# Design review: a nanobody against LptE

LptE is a bacterial lipoprotein that works with LptD to assemble lipopolysaccharide in the outer membrane.

Target sequence: MKLLSLISLLTLSACGFSPVYGTHSQSAQKSEASATLQQVRITPLANREGQYLRNALIDQFYRNGYPTQPKYQLSIGALSERKTAFDITIDSEATRYQLKISTTLNLVDLASGKNVLKRSIYAVSSYNVLTSEFTTRVSEQNAREAILNDLARQIERQITLYLNQ

Starting nanobody: QVQLQESGGGLVQPGGSLRLSCAASGFTSSINFTRWYRQAPGEEREFVAFIDDDGSFTNYADSVKGRFTISRDNGKNTLYLQMNSLKPEDTAVYFCVAQDSSFNDSWGQGTQVTVSS

This is the structural model for those sequences.
């Protein structure tokens, strides 16, 4: 009564991988996309907002670790911020502002030194004027961070589309 | 309009060394020297070396790795290419490239390097 060794070998050959690994093709595609983004070196960015954006890009691009031998370099131009009054009271005081941050991304193929992708991008967010200047400044900073996170997502999408074509 | 000028080319024997320089004439703000290319007679322009904005990362064509070094002078806006252990196949016109804040390239006029006995 020791049929366990033969049953054990047969269960390994049954390839339970197919139904148990129903997400196998999806997992492989996600792993390849992450490995592709790991080929991109992200340059340092100046200023507090630039460092925030770079950290967001690192979190998106380097889920599998930092590049050891990058094939591409991603550079981000200076962040240009504009603030516009959006809603105005009867007394001509703004009750809402819109923030807009614009920049350019540039991707270089390090094997050829060639610029292979250049795009102008922007994102917008709004915030309310609140009862105190402190809470208004907190709301403004939250809107700025939302914009920077949106820019990071746009950049990731543009680079992913370029690299997978 | 920015104009780039390479210098330091010339005739050298195999195994010799040269140092190329590239500088912008008259205007230095908002420009970043990034790379060297070369072109031999009858051939396409070939990538040689790359340096990033702050000089912390460099990359080289396989044909020059270990022999050539790209560098930038602090605060002088001058790009260098140190070329050691030169071979006859390094004979070419060498071009520098600089990039503005909008990532537009400007090319130098080139300097001749000839490696021959």
């Amino acid at each position: 009564m020791k049929l366990l060794s033969l049953i054990s070998l047969l269960t390994l050959s049954a390839c339970g991988f197919s139904p148990v690994y129903g997400t196998h093709s999806q997992s492989a595609q996600k792993s390849e996309a992450s490995a592709t983004l790991q080929q991109v070196r992200i340059t340092p960015l100046a200023n507090r907002e630039g460092q925030y954006l770079r950290n967001a890009l690192i979190d998106q691009f380097y889920r599998n670790g930092y590049p050891t031998q990058p094939k591409y370099q991603l550079s981000i131009g200076a962040l240009s911020e504009r603030k516009t009054a959006f809603d105005i009271t009867i007394d001509s005081e703004a009750t809402r502002y819109q923030l807009k941050i614009s920049t350019t991304l540039n991707l270089v193929d390090l094997a050829s030194g060639k610029n292979v992708l250049k795009r102008s991008i922007y994102a917008v967010s709004s915030y309310n004027v609140l009862t105190s200047e402190f809470t208004t400044r907190v709301s403004e900073q939250n809107a700025r961070e939302a914009i920077l996170n949106d820019l990071a997502r746009q950049i990731e999408r543009q680079i992913t589309l370029y690299l997978n074509q | 309009q920015v104009q780039l000028q390479e210098s330091g080319g010339g005739l050298v024997q195999p195994g010799g060394s040269l140092r190329l320089s590239c500088a912008a004439s008259g205007f230095t703000s908002s420009i970043n020297f990034t790379r060297w290319y070369r072109q031999a007679p009858g051939e396409e322009r070939e990538f040689v070396a790359f340096i990033d904005d702050d000089g912390s990362f460099t990359n080289y064509a396989d044909s020059v790795k270990g022999r050539f070094t790209i560098s930038r002078d602090n605060g002088k806006n001058t790009l260098y290419l140190q070329m050691n252990s030169l071979k006859p196949e390094d004979t070419a016109v060498y071009f520098c490239v600089a990039q503005d804040s909008s990532f537009n390239d400007s090319w130098g006029q080139g300097t001749q390097v000839t490696v021959s006995s």

The site lay across several LptE strands, including R41, Q73, S75, N106, N115 and K118, and the turn from L110 to G113. Residues are numbered sequentially along each chain, not by an antibody scheme. All structures were predicted, and each outcome came from comparing modelled interfaces rather than from measurement.

## CDR1 and CDR2 around Q73 and L110

The first candidate, F50->N in CDR2, was predicted to improve binding. Phenylalanine had rested against target Q73 and L110, whereas asparagine hydrogen-bonded to Q73. The nanobody also shifted, bringing its F33 against target Q73 and V108, so the gain may have come from the new bond or the new seating. This became the working design.

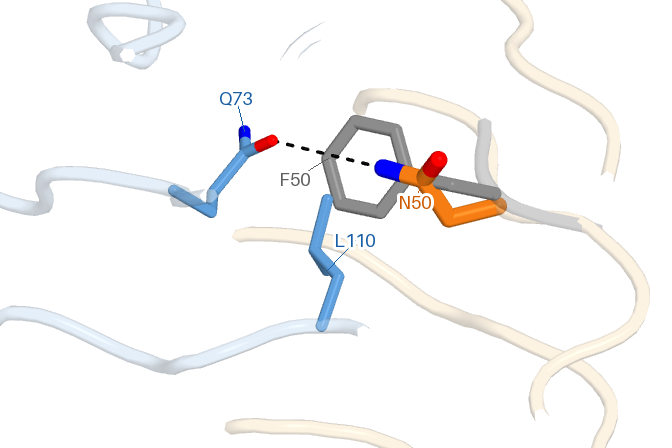
F50->N near target Q73 and L110, with the old binder overlaid on the new pose, the old side chain gray, the new one orange and target residues blue. In every panel, a dashed line is a polar contact in that particular model; the text goes by what most predictions agree on, which may be fewer bonds.

With F33->Y in CDR1, the modelled interaction got much weaker. Tyrosine added a hydrogen bond to target Q73 and traded V108 for L110, but binder D52, Q99 and F103 lost hydrogen bonds to Q73, S75 and N115, respectively. Accommodating the hydroxyl apparently cost more than it returned, and F33 stayed.

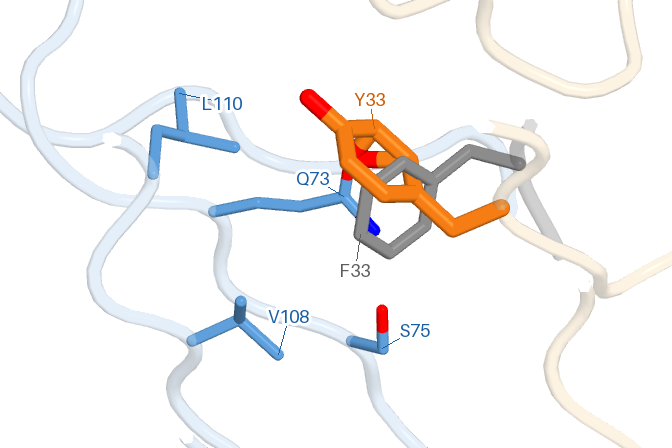
F33->Y among target Q73, S75, V108 and L110.

N59->F in CDR2 was expected to reduce affinity and was dropped. The ring kept asparagine's contact with target P70 and also reached L110. Elsewhere, the binder's S102 backbone gained a hydrogen bond to target K118, while binder Q99 lost its bond to S75. These exchanges did not clearly explain the decline.

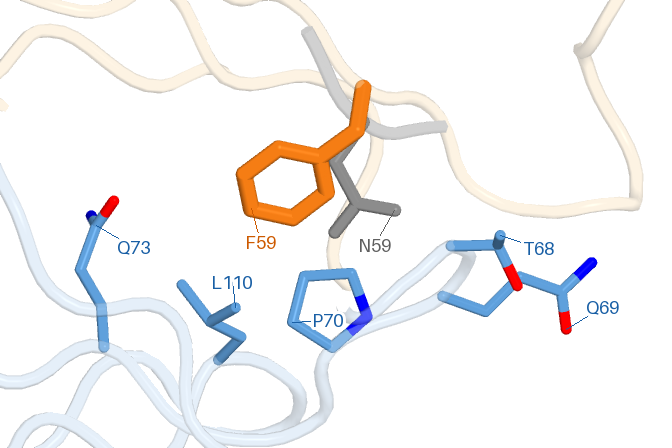
N59->F beside target T68, Q69, P70, Q73 and L110.

F33->P was expected to enhance affinity and was carried forward. Proline gave up the ring's contacts with target Q73 and V108 and made no lasting ones of its own. Its benefit was probably indirect: binder F47 met target A111, and hydrogen bonds rearranged, with binder Q99 moving from S75 to N115 and the S102 backbone reaching K118.

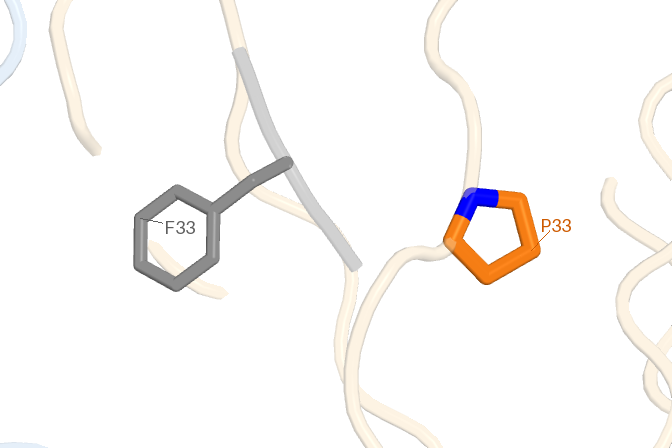
F33->P, with the old binder overlaid on the new pose.

The reversion N50->F was predicted to impair binding severely. Packing replaced the hydrogen bond to target Q73, and framework residue Y37 lost its hold on target L110. New hydrogen bonds elsewhere evidently did not compensate, so the working design kept N50 with P33.

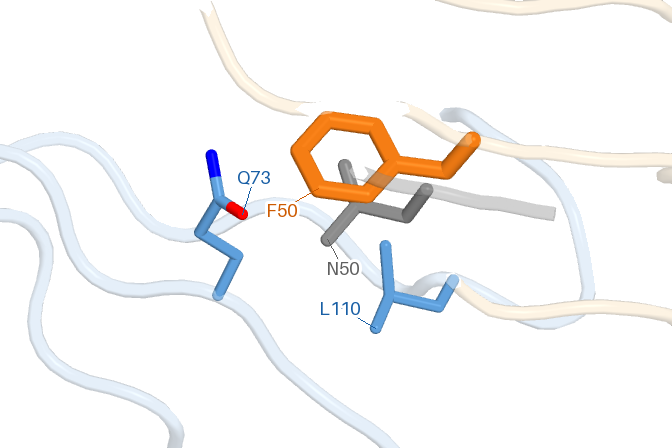
N50->F next to target Q73 and L110.

The next candidate combined P33->Y, N50->F and the CDR3 mutation Q99->A, and its modelled interaction got stronger. In a shifted pose, Y33 lay against target N106 and V108 and hydrogen-bonded to N106, where proline had offered nothing steady. F50 exchanged asparagine's hydrogen bond for packing across target Q73, V108 and L110, while A99 gave up the bond to N115.

Y33 and F50 had each fared badly in earlier settings. Shortening residue 99 may have let both rings settle around the nonpolar V108, but no candidate isolated that effect. All three mutations entered the working design.

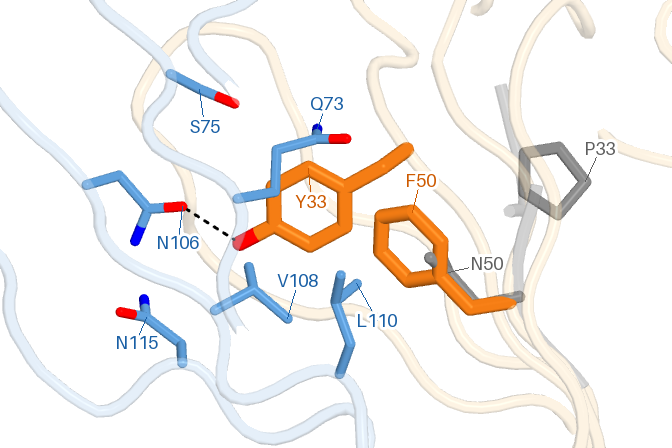
N50->F and P33->Y near target Q73, N106, V108 and L110, with the old binder overlaid on the new pose.

Y33->I was predicted to impair binding sharply. The nanobody could no longer be placed reliably, leaving no new contacts to interpret. A shorter, branched side chain without a hydroxyl may have been unable to span target N106 and V108 as tyrosine had, and Y33 was retained.

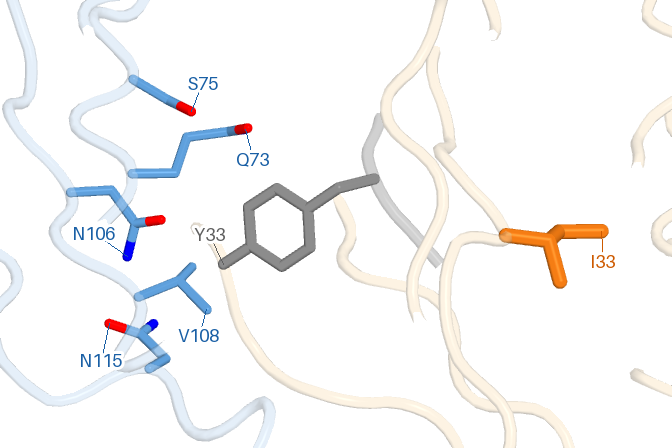
Y33->I overlaid on the earlier pose, near target Q73, S75, N106, V108 and N115.

## The CDR3 edge and the central strands

S102->D in CDR3 left predicted affinity essentially unchanged and was not adopted. Serine had only grazed target K118, and aspartate hydrogen-bonded to it through the binder backbone. The new negative charge formed no salt bridge, which may be why it added little.

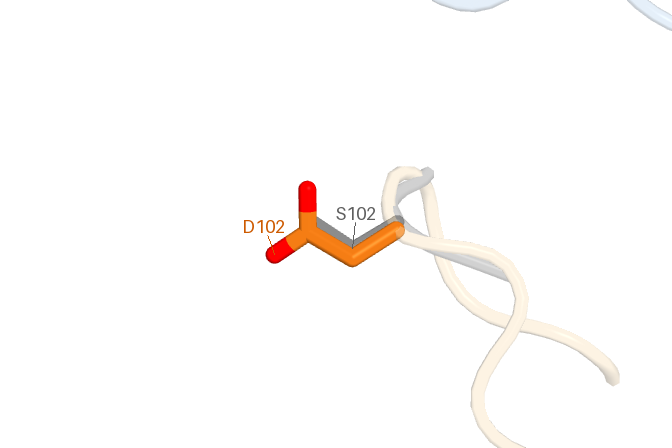
S102->D in the binder's CDR3.

Together, Y33->K and R35->G in CDR1 and S56->A in CDR2 were expected to reduce affinity greatly. The hydrogen bonds from Y33 to target N106 and from R35 to the G113 backbone disappeared as the nanobody moved to another surface. There, K33 touched target V138 and Q141, hydrogen-bonded to N142 and formed a salt bridge with E145, while G35 and A56 made only glancing contact. No single mutation could be blamed, and none was kept.

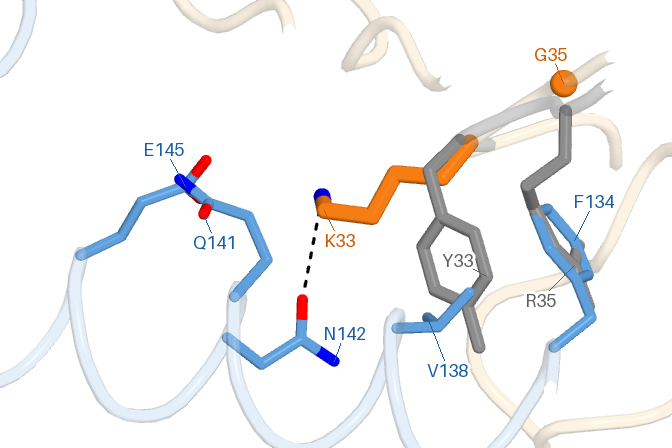
Y33->K and R35->G near target F134, V138, Q141, N142 and E145, with the old binder overlaid on the new pose.

F50->W weakened the modelled interaction. The larger ring kept target V108 and L110 and reached G113, but left Q73, which hydrogen-bonded to binder D52 instead. Phenylalanine seemed the closer fit in this arrangement and remained.

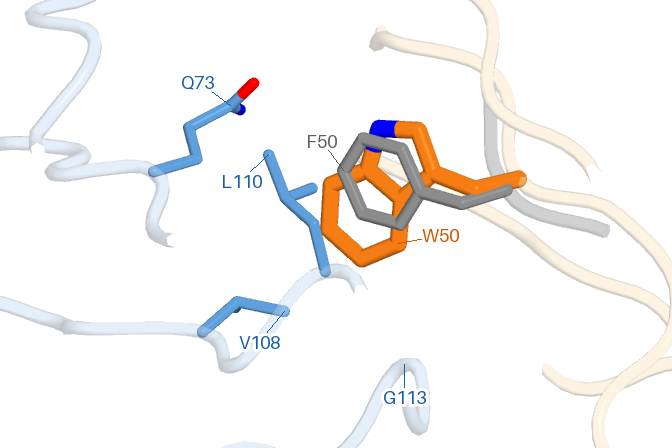
F50->W among target Q73, V108, L110 and G113.

## CDR3 across S75, N106 and K118

A candidate carrying Y33->F, S56->N and F103->E was predicted to impair binding heavily and was set aside. It gave no dependable pose. In the working design, S56 only brushed target R41, but F103 covered S75, I76, G77, T104 and N106 and hydrogen-bonded through its backbone to N115. Putting a charge on that broad patch was a plausible cause, though inseparable from the other changes, including the loss of Y33's hydroxyl.

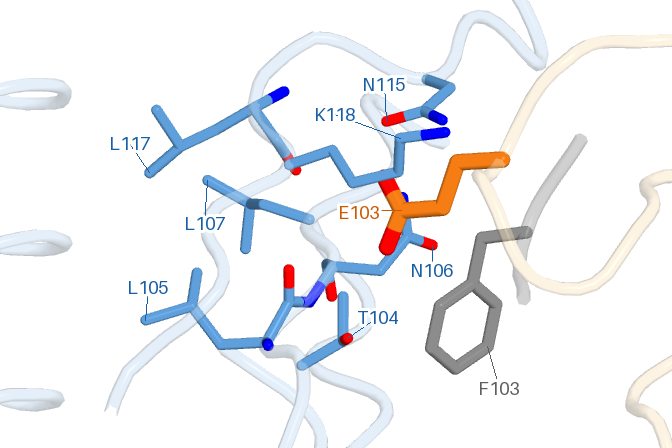
F103->E overlaid on the earlier pose, near target T104, N106, N115 and K118.

F103->Y made no appreciable difference to expected affinity, so F103 stayed. Tyrosine still covered target S75, I76 and N106 and added a hydrogen bond to the I76 backbone, while its own backbone bond moved from N115 to K118. It lost G77 and T104, and binder Y33 lost contact with N106. Gains and losses apparently balanced, suggesting that Y33's hydrogen bond was not indispensable.

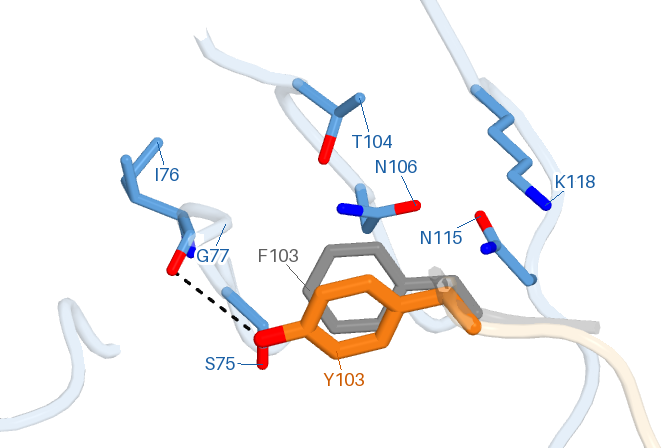
F103->Y among target S75, I76, G77, T104, N106, N115 and K118.

After S102->R, the modelled interaction was far weaker, and serine was kept. Arginine made the same backbone hydrogen bond to target K118 that aspartate had, so that bond could not explain the difference. Binder F103 lost contact with target I76, and a bulky positive side chain near the lysine may also have been unfavorable.

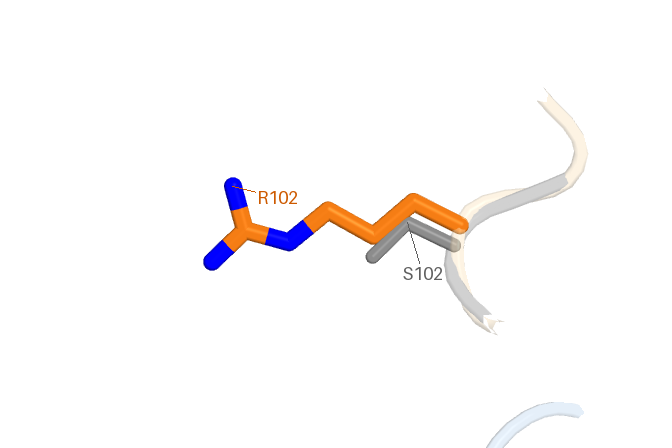
S102->R in the binder's CDR3.

F103->R was expected to reduce affinity steeply and was discarded. No trustworthy pose emerged. Since tyrosine had been tolerated, the target patch from S75 to G77, with T104 and N106, probably suited a neutral aromatic ring better than a flexible, charged chain.

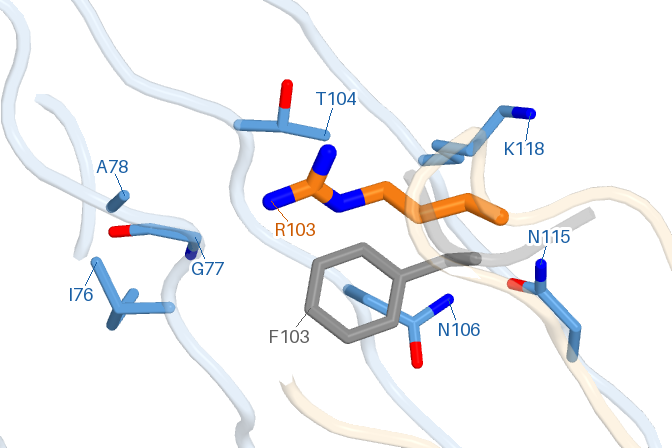
F103->R overlaid on the earlier pose, near target I76, G77, T104 and N106.

## CDR2 and CDR1, from R41 to V108

With F57->Y in CDR2, predicted binding stayed about level, and the working design was unchanged. Either ring lay against target R41, P70 and L110, and the added hydroxyl found no hydrogen-bond partner on LptE.

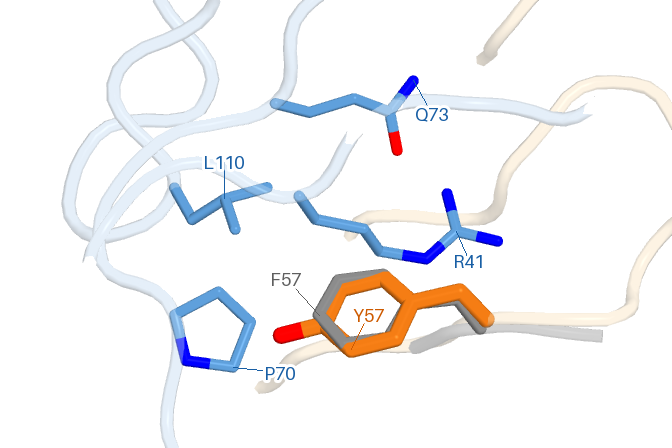
F57->Y beside target R41, P70, Q73 and L110.

Y33->R was predicted to impair binding greatly and was not kept. Its placement was too uncertain to read contacts from. Arginine can donate hydrogen bonds but, like isoleucine, lacks the aromatic ring that had covered target N106 and V108, which pointed to shape as important in this setting.

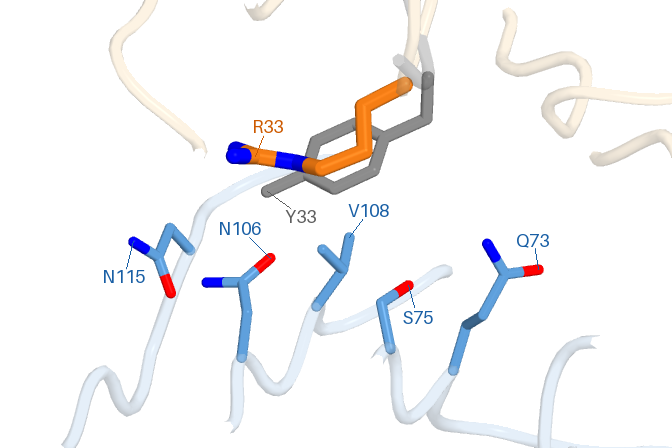
Y33->R near target Q73, S75, N106, V108 and N115.

## The interface as a whole

The best design was the one produced by P33->Y, N50->F and Q99->A. Because position 50 had returned to phenylalanine, it differed from the start only by F33->Y and Q99->A. Its interface was modelled with confidence, and its predicted binding was far stronger than the starting nanobody's.

Final nanobody: QVQLQESGGGLVQPGGSLRLSCAASGFTSSINYTRWYRQAPGEEREFVAFIDDDGSFTNYADSVKGRFTISRDNGKNTLYLQMNSLKPEDTAVYFCVAADSSFNDSWGQGTQVTVSS

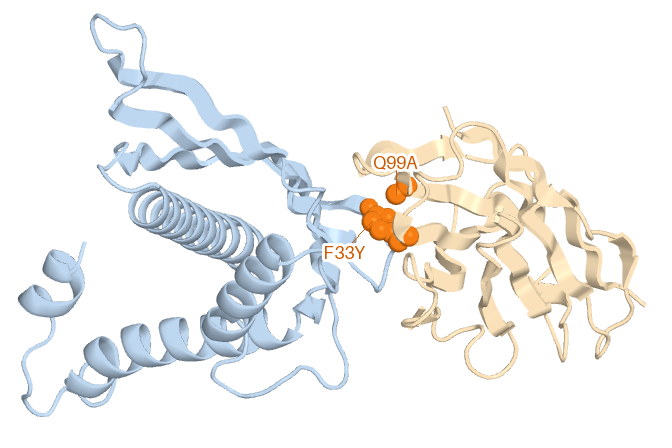
The whole final complex, with LptE pale blue, the nanobody pale orange and side chains that differ from the start as orange spheres.

The predictions favored aromatic binder residues spread across the site: Y33 on N106 and V108, F50 on Q73, V108 and L110, F57 on R41, P70 and L110, and F103 on the patch around S75 and T104. Positions 57 and 103 accepted either phenylalanine or tyrosine. Y33 and F50 were favored as a set with the small A99, whereas N50 was preferred in the designs that retained Q99.

Polar contacts surrounded these rings, although their individual contributions were largely untested. Binder R35, Y37 and N59 hydrogen-bonded to the backbone of the L110 to G113 turn, which binder F47 also covered. Binder D52 paired with target R41, and binder N104 with K118.

In this arrangement, the predictions disfavored isoleucine or arginine at 33, tryptophan at 50, and arginine at 102 or 103. They favored keeping the rings and the hold on the turn intact, and judging positions 33, 50 and 99 together.